# Reading an Antibody Interface on the Sulfur Carrier Protein ThiS

The target is ThiS, the sulfur carrier protein, from *Mucispirillum*.

Target sequence, numbered from its first residue: MNVKINGENHTFNDNITLENIIKELNITINSIVAEVNGQVITKEKFSNTVIKDNDVIELIKFVGGG

Starting antibody Fv, with heavy chain (HC) and light chain (LC) each numbered sequentially: VH: QVQLQESGPGLVKPSETLSLTCTVSGGPINTIHYEWGWIRQPPGKGLEWIGSILYGVPAYYNPSLKSRVTISVDTSKNQFSLKMNSMTAADTAVYYCARKSPVPVDLSGDHYRVYIDYWGQGTLVTVSS VL: QSALTQPPSVSGAPGQRVAISCTGSSANIESIEYIHWYQQLPRTAPKLLIYGGSNRRSGVPDRFSGSQSGTSASLVITGLQPEDEADYFCQSYDSSVKANVFGTGTKVTVL

The two are predicted to dock like this:
Amino acid sequence: MNVKINGENHTFNDNITLENIIKELNITINSIVAEVNGQVITKEKFSNTVIKDNDVIELIKFVGGG
Amino acid sequence: QVQLQESGPGLVKPSETLSLTCTVSGGPINTIHYEWGWIRQPPGKGLEWIGSILYGVPAYYNPSLKSRVTISVDTSKNQFSLKMNSMTAADTAVYYCARKSPVPVDLSGDHYRVYIDYWGQGTLVTVSS
Amino acid sequence: QSALTQPPSVSGAPGQRVAISCTGSSANIESIEYIHWYQQLPRTAPKLLIYGGSNRRSGVPDRFSGSQSGTSASLVITGLQPEDEADYFCQSYDSSVKANVFGTGTKVTVL
Repeated sequence: MNVKINGENHTFNDNITLENIIKELNITINSIVAEVNGQVITKEKFSNTVIKDNDVIELIKFVGGG
Repeated sequence: QVQLQESGPGLVKPSETLSLTCTVSGGPINTIHYEWGWIRQPPGKGLEWIGSILYGVPAYYNPSLKSRVTISVDTSKNQFSLKMNSMTAADTAVYYCARKSPVPVDLSGDHYRVYIDYWGQGTLVTVSS
Repeated sequence: QSALTQPPSVSGAPGQRVAISCTGSSANIESIEYIHWYQQLPRTAPKLLIYGGSNRRSGVPDRFSGSQSGTSASLVITGLQPEDEADYFCQSYDSSVKANVFGTGTKVTVL
């Protein structure tokens, strides 16, 4: 399936979770903030968020109050 | 165009809690693209950052105020708020809400490049017995 | 706990050049990166002039310019106008204390 992450196209297996996408991208989870199709996904929901074909994902590393 | 409007009491008694609300119009607050902040200015003095919140992340605060400040978001009203406990005369100030923009949509962690692009008009809070 | 120092005041005649410094302390020299500048006209909210050290916000006259080298920054006003009489604040993020910080503020007086 095809997804857009931070404006770039990626391909993944069907039924992949947001958590697994973050891991496949070699990104440290602790400081990541995410939106899927304009909806903010909190960190505790990453493992339960199944990504669909043509989803738009935005990931930001947040370093403010830590 | 985004607009920010502070609302809340102009007078607070010593030791009581200040509650202020910022109503955001022209754009949603439940986004990772902007931080929402509170700044104050005692009459005739400089600007002091109180704290900021990125939706979906715990707020972060000025260390000198952290023990008595809480910032929260109400997405149903497109508002964010400030609570400040144990008010004293030294807390008399104009309180501004603000939008911090842009937040880069990338993994650099360059949030410190975020500047304030919209300010509310400010609301004077006087702490008096 | 201001991490950014500005002169308390500067003055100039109409048409002259004034400069406002914004300097990080030695305690935060490696943790301050981007300096932004705000103008506050009397009895109004601040407004953004310069972001990212040198970028003018849309609608800001080109007589306002910013520069930054390390933790030291400067706001320059050339061709000083009476309407430029205001307070000016620099602002940055201090990563060592994880806090946004404002400069001490500078009053510009037009003579």

All structures, contacts and binding effects described here are computed by a prediction model; none has been measured in a laboratory.

## Trial 1. HC E35→K/V57→A/Y60→N with LC Y93→W

Where HC E35→K/V57→A/Y60→N and LC Y93→W are made together, this binder's predicted affinity climbs by a large margin over the starting design.

In CDR-H1, HC E35 makes only marginal contact with target F62, whereas K35 hydrogen-bonds through its side chain to the backbone of target G65. In CDR-H2, HC V57 lies against target V33 and F62, and the smaller A57 keeps only F62. HC Y60 covers target F62, G64 and G65, while N60 does little more than graze G64 and G66. In CDR-L3, LC Y93 hydrogen-bonds to the backbone of target G64, and W93 instead lays its ring system on G65 and G66.

The new lysine bond and the broad tryptophan surface may outweigh what is trimmed at HC 57 and 60, but four substitutions arrive together and none can be credited alone. All four are carried forward as the new reference.

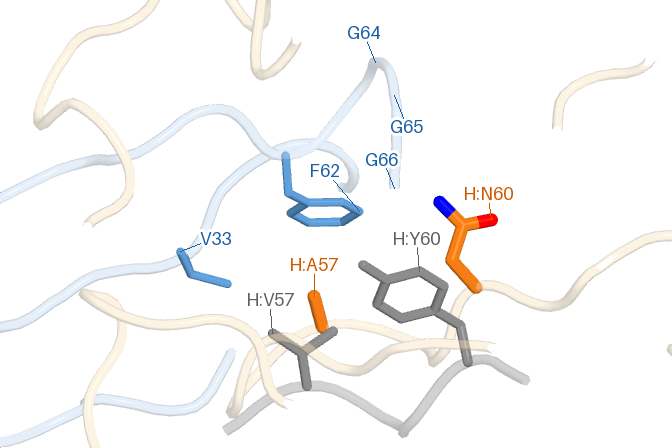
Close-up of HC Y60→N and V57→A, old side chains gray and new ones orange, with target residues V33, F62, G64, G65 and G66 in blue. Here and below, any dashes link polar atoms that lie close in one sampled model; only those that persist from model to model count as bonds in the text.

## Trial 2. HC I32→S/L107→F/G109→Q/D110→H

Binding to the target after HC I32→S/L107→F/G109→Q/D110→H is predicted to be greatly reduced relative to the reference.

HC I32, in CDR-H1, is a centerpiece of the reference interface. It nestles among target V33, A34, E35, V40, E58 and I60, and its backbone hydrogen-bonds to target E35. In CDR-H3, HC L107 fills a site beside target I27 and L59, G109 lies at the margin of K61, V63 and G64, and D110 has no lasting contact.

The model cannot place the variant dependably, so its new contacts cannot be read. One likely contributor is I32→S, since a small polar serine offers little nonpolar surface to this largely greasy patch. The other three substitutions may share the blame. The reference stands.

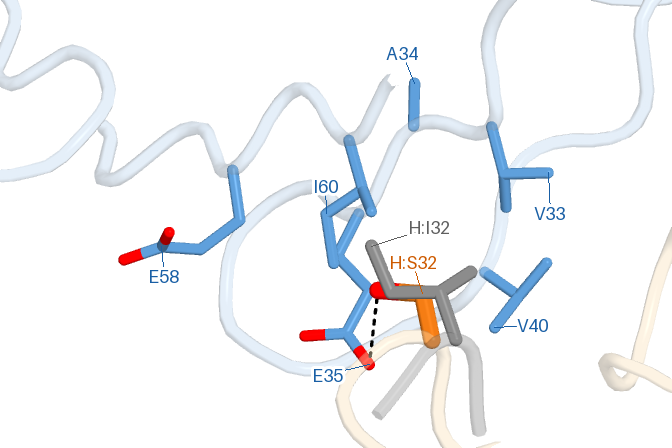
Close-up of HC I32→S with target residues V33, A34, E35, V40, E58 and I60.

## Trial 3. HC S52→L with LC W93→Q

In this binder, HC S52→L combined with LC W93→Q is predicted to reduce binding severely.

Both positions face the target's glycine-rich C-terminal tail. In the reference, the side chain of HC S52, in CDR-H2, hydrogen-bonds to the backbone of target G66, and LC W93 rests on G65 and G66. The variant yields no trustworthy placement.

Leucine has no side-chain group for hydrogen bonding, and glutamine lacks an aromatic surface, so each change plausibly removes something useful. The pair does not show which loss matters more. The reference is kept.

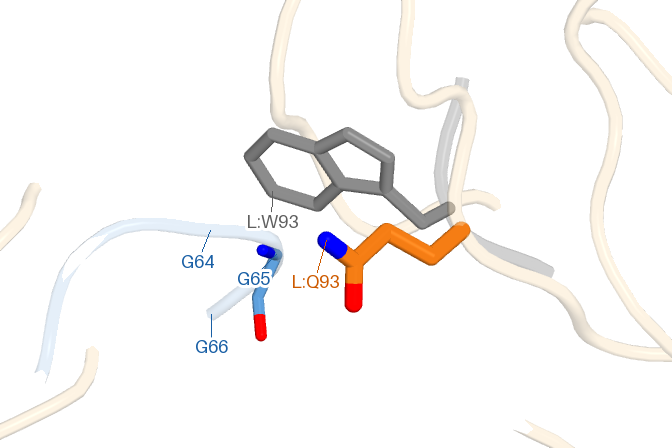
Close-up of LC W93→Q, the variant laid onto the earlier design's pose, with target residues G64, G65 and G66.

## Trial 4. HC H33→K/V105→I/G109→D/H111→P

Where HC H33→K/V105→I/G109→D/H111→P are made, this binder's predicted affinity slips a long way below the reference.

In CDR-H1, HC H33 hydrogen-bonds to target E35 and E58. In CDR-H3, V105 packs against target N6, E58 and I60, G109 sits at the edge of K61, V63 and G64, and H111 hydrogen-bonds through its side chain to the backbone of K61 while also touching F62.

No reliable pose emerges for the variant. H111→P probably costs something, because proline's side chain cannot hydrogen-bond, but the other three substitutions cannot be separated from it. The reference does not change.

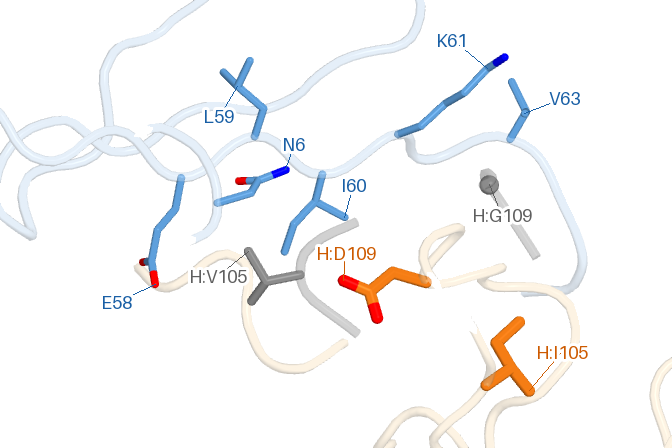
Close-up of HC V105→I and G109→D, the variant laid onto the earlier design's pose, with target residues N6, E58, L59, I60, K61 and V63.

## Trial 5. HC S52→A/Y55→R/L107→T/G109→N

Binding to the target after HC S52→A/Y55→R/L107→T/G109→N is predicted to be much reduced.

Here the contacts can be compared. In CDR-H2, A52 no longer has the hydrogen bond that S52 makes to the backbone of target G66, while R55 still lies against target V40, as Y55 does. In CDR-H3, T107 loses L107's contacts with target I27 and L59, and N109 has no steady contact. Elsewhere, HC H33 gives up its bond to target E58, and V105 comes away from E58 and I60. HC L54 gains contact with target F62, a modest return.

Threonine is smaller and more polar than leucine, which may explain why the I27/L59 site empties, though the trial does not isolate that effect. The reference remains in place.

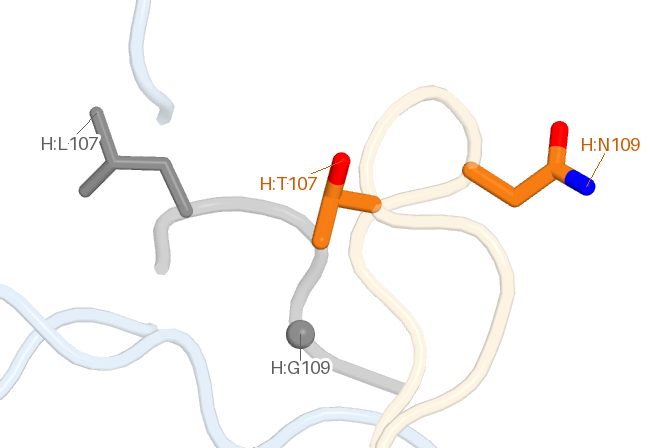
Close-up of HC L107→T and G109→N, the old binder laid onto the new pose; no target residue is close enough to be drawn.

## Trial 6. HC V105→I

In this binder, HC V105→I alone is predicted to reduce binding, by a clear but not drastic amount.

V105 sits in CDR-H3 against target N6, E58 and I60. I105 keeps N6 and E58 but loses I60. Some contacts appear elsewhere: HC N60 now hydrogen-bonds to the backbone of target G64 and packs on it, and HC K100 touches G66.

Isoleucine is only slightly larger than valine and just as nonpolar, so the likeliest reading is an imperfect fit rather than unsuitable chemistry. V105 is retained in the reference.

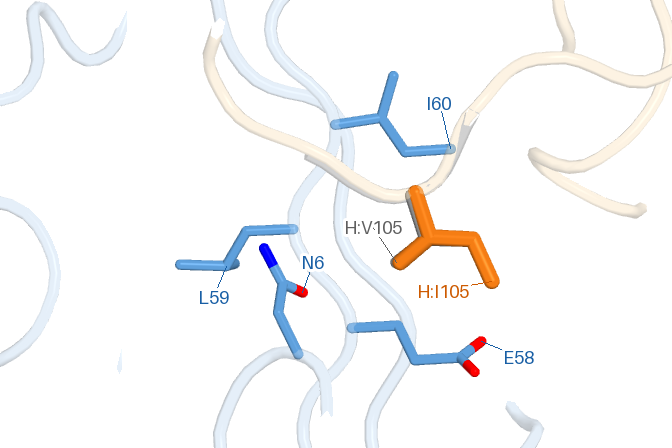
Close-up of HC V105→I with target residues N6, E58, L59 and I60.

## Trial 7. HC P104→V/V105→Y

Where HC P104→V/V105→Y are made, this binder's predicted affinity falls far below the reference.

The two residues are neighbors in CDR-H3. P104 has only slight contact with target I60, while V105 packs on N6, E58 and I60. With both altered, the model offers no pose firm enough to interpret.

Tyrosine is much bulkier than valine and may not fit a site where even isoleucine carries a predicted cost. P104→V could contribute as well. Neither substitution is adopted.

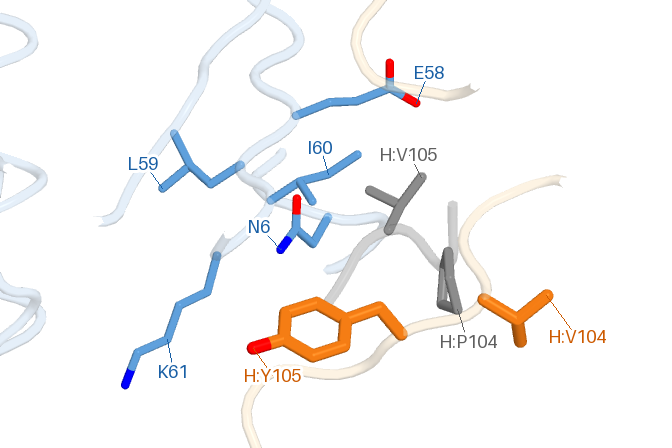
Close-up of HC V105→Y and P104→V, the variant laid onto the earlier design's pose, with target residues N6, E58, L59, I60 and K61.

## Trial 8. HC K35→N/P58→R

Binding to the target after HC K35→N/P58→R is predicted to be heavily reduced.

HC K35, in CDR-H1, reaches the backbone of target G65 with a side-chain hydrogen bond. HC P58, in CDR-H2, packs on the aromatic ring of target F62. Neither contact can be traced in the variant, whose pose is unreliable.

Asparagine can hydrogen-bond but is shorter than lysine, so it may fall short of the tail. Arginine, for its part, exchanges a compact nonpolar contact for a long charged chain. The two effects remain entangled, and the reference is unchanged.

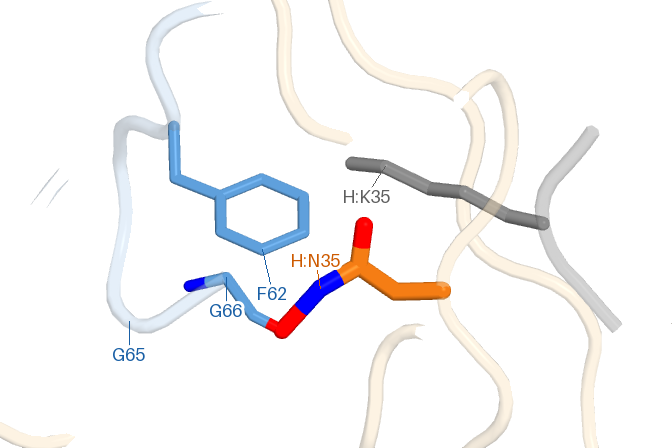
Close-up of HC K35→N with target residues F62, G65 and G66.

## Trial 9. HC D106→E/L107→T

In this binder, HC D106→E/L107→T is predicted to reduce binding by a large margin.

HC D106 and target K61 are joined backbone to backbone in CDR-H3, and the adjacent L107 packs on target I27 and L59. The variant has no dependable pose.

D106→E preserves the negative charge and alters a side chain that is not itself part of the recorded bond. The loss of nonpolar bulk at 107 is therefore the easier suspect, but this pair cannot prove it. The reference carries on.

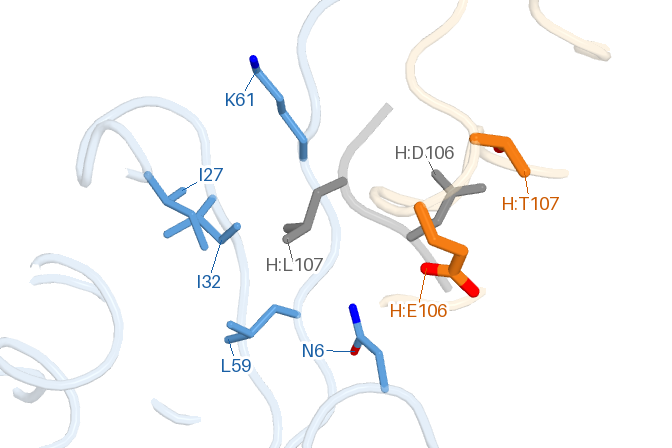
Close-up of HC L107→T and D106→E, the variant laid onto the earlier design's pose, with target residues N6, I27, I32, L59 and K61.

## Trial 10. HC P104→F/D110→G

Where HC P104→F/D110→G are made, this binder's predicted affinity drops sharply.

Little in the reference contacts would suggest this. HC P104 only brushes target I60, and D110 has no steady partner on the target. Both lie in CDR-H3, and the variant's own pose is too uncertain to consult.

The contacts do not explain the result. The reference is retained.

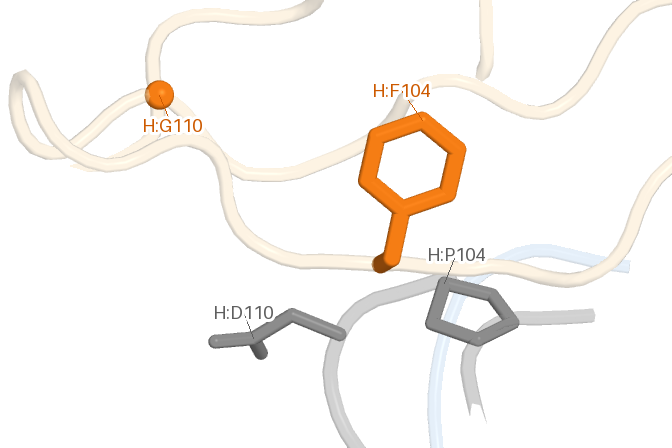
Close-up of HC P104→F and D110→G, the variant laid onto the earlier design's pose; no target residue is close enough to be drawn.

## Trial 11. HC Y55→D

Binding to the target after HC Y55→D is predicted to be greatly reduced, and here a single substitution is responsible.

HC Y55, in CDR-H2, has one recorded contact, with target V40. Changing it leaves the model without a credible pose.

Aspartate is small and charged, so it is a poor replacement for an aromatic ring beside a nonpolar valine. The size of the predicted loss still seems large for one contact. Y55 stays in the reference.

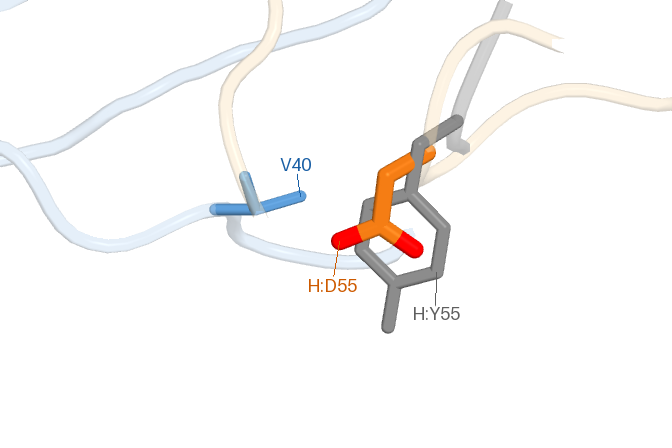
Close-up of HC Y55→D with target residue V40.

## Trial 12. HC P28→S/N60→Y

In this binder, HC P28→S/N60→Y is predicted to boost binding by a clear margin.

HC residue 28, in CDR-H1, has no steady target contact as either proline or serine. At HC 60, in CDR-H2, asparagine only skims target G64 and G66, whereas tyrosine packs on G64 and G65. This returns position 60 to its residue in the starting design.

The broad tyrosine ring probably covers the glycine tail better than asparagine does, though a contribution from P28→S cannot be excluded. Both substitutions enter the new reference.

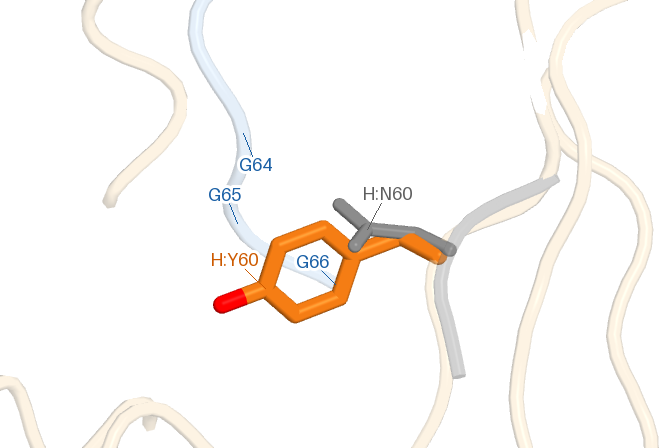
Close-up of HC N60→Y with target residues G64, G65 and G66.

## Trial 13. HC K100→F

Where HC K100→F is made, this binder's predicted affinity slips very far.

HC K100, in CDR-H3, hydrogen-bonds through its side chain to the backbone of target G66. F100 has no steady contact. A new side-chain hydrogen bond from HC N30 to the backbone of target V40 does not make up the difference.

Phenylalanine cannot form the side-chain hydrogen bond that lysine provides, which is a plausible source of the loss. K100 remains in the reference.

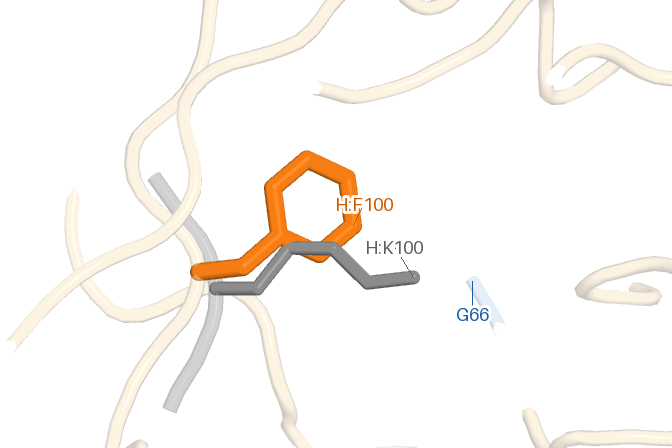
Close-up of HC K100→F with target residue G66.

## Trial 14. HC Y55→D/G109→R

Binding to the target after HC Y55→D/G109→R is predicted to be much reduced.

Y55 again supplies the contact with target V40, and G109, in CDR-H3, lies at the fringe of K61 and V63. The variant cannot be positioned with confidence.

Y55→D alone is already predicted to be severely harmful in trial 11, so it probably accounts for much of this result. Whether arginine at 109 adds to the damage is unclear. The reference holds.

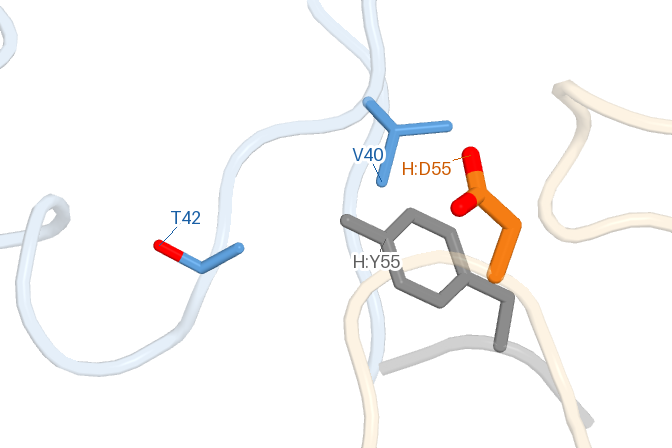
Close-up of HC Y55→D with target residues V40 and T42.

## Trial 15. HC Y112→S

In this binder, HC Y112→S alone is predicted to boost binding clearly.

HC Y112, late in CDR-H3, has no steady target contact. S112 forms a backbone-to-backbone hydrogen bond with target G65. Neighboring H111 also gains a backbone-to-backbone bond with G65 and packs on G66, while the side chain of HC K35 moves its hydrogen bond from the backbone of G65 to that of G66. In exchange, HC W49 loses contact with G66, and S52 loses its bond to that residue's backbone.

Serine's smaller size may let this stretch of the loop approach the tail more closely. The substitution joins the reference.

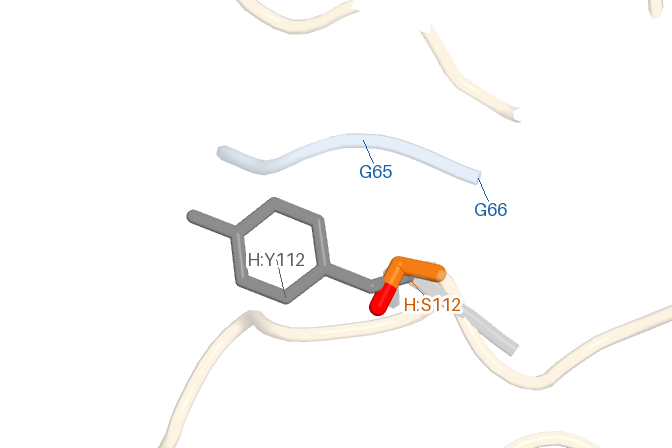
Close-up of HC Y112→S with target residues G65 and G66.

## Trial 16. HC V105→I

Where HC V105→I is made in the updated reference, this binder's predicted affinity is preserved.

Valine and isoleucine both pack on target N6, E58 and I60 here. In trial 6, the same substitution loses I60 and is predicted to weaken binding.

The extra bulk seems tolerable when all three contacts survive, so its effect depends on the surrounding design. With no predicted gain, V105 is kept.

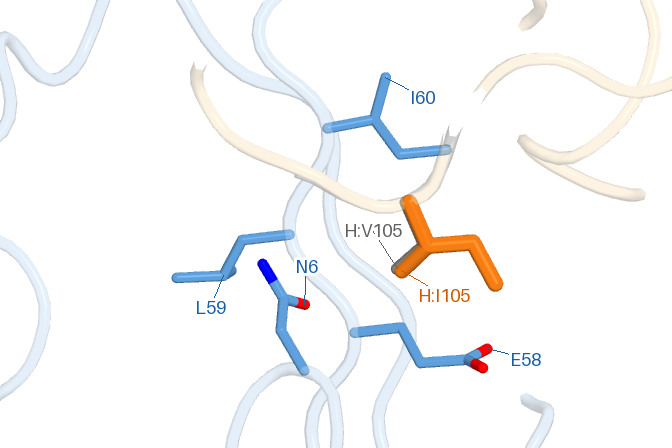
Close-up of HC V105→I with target residues N6, E58, L59 and I60.

## Trial 17. HC N30→S/L54→G/A57→P/L107→A

Binding to the target after HC N30→S/L54→G/A57→P/L107→A is predicted to be greatly reduced.

In CDR-H1, HC N30 sits at the edge of target V40. In CDR-H2, L54 packs on V33 and A57 on F62. In CDR-H3, L107 occupies its site beside I27 and L59. The variant has no dependable pose.

L54→G and L107→A both strip away nonpolar side-chain bulk, a likely weakness, but the four substitutions cannot be ranked. The reference is unchanged.

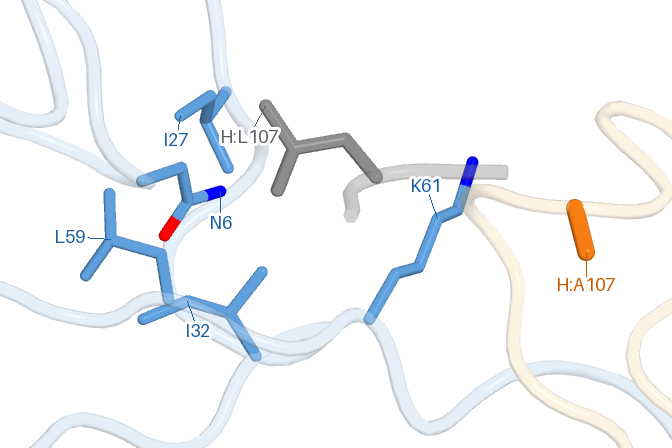
Close-up of HC L107→A, the variant laid onto the earlier design's pose, with target residues N6, I27, I32, L59 and K61.

## The final design

The best design is the reference set in trial 15. It differs from the start by HC P28→S, E35→K, V57→A and Y112→S and by LC Y93→W, and it is predicted to bind far more strongly than the starting design.

Final sequence: VH: QVQLQESGPGLVKPSETLSLTCTVSGGSINTIHYKWGWIRQPPGKGLEWIGSILYGAPAYYNPSLKSRVTISVDTSKNQFSLKMNSMTAADTAVYYCARKSPVPVDLSGDHSRVYIDYWGQGTLVTVSS VL: QSALTQPPSVSGAPGQRVAISCTGSSANIESIEYIHWYQQLPRTAPKLLIYGGSNRRSGVPDRFSGSQSGTSASLVITGLQPEDEADYFCQSWDSSVKANVFGTGTKVTVL

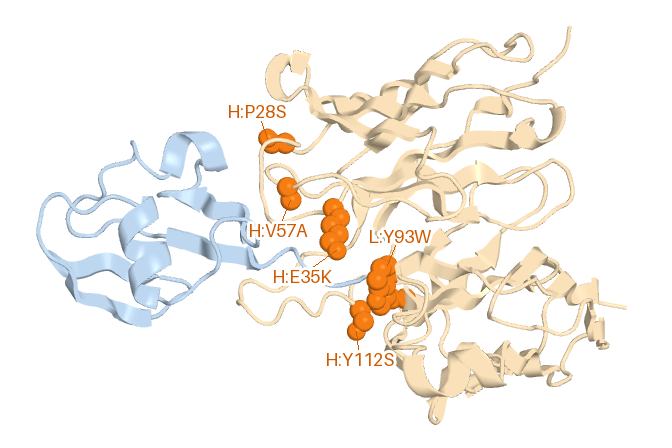
The whole final complex, target in pale blue and binder in pale orange, with side chains that differ from the start shown as orange spheres.

## What this target wants from a binder

The predictions favor a nonpolar core flanked by hydrogen bonds. HC I32 and L107 supply greasy bulk to target V33, V40, I60, I27 and L59. Every polar or resized replacement tried there is predicted to fare badly, though always in company with other changes. HC V105 calls for a compact branched side chain: isoleucine ranges from harmful to neutral, and tyrosine fails in a pair.

HC Y55 should stay aromatic beside target V40. Aspartate is the clearest substitution to avoid, since it fails alone. Arginine keeps the contact but appears only in a losing combination.

The glycine tail, target G64 to G66, favors side chains that can reach its backbone or cover its surface. HC K100 is supported by a single-substitution test, and K35 by combined ones. Aromatic residues at HC 60 and LC 93 suit the covering role, again on combined evidence. A small serine at HC 112 is favored on its own. The bond from HC S52 seems dispensable in the final design, which does without it.

HC H33 pairs sensibly with the acidic target residues E35 and E58, although its one replacement is not isolated. Caution is also wise at HC P104 and G109, where every change tried belongs to a predicted failure, even though their direct contacts are slight.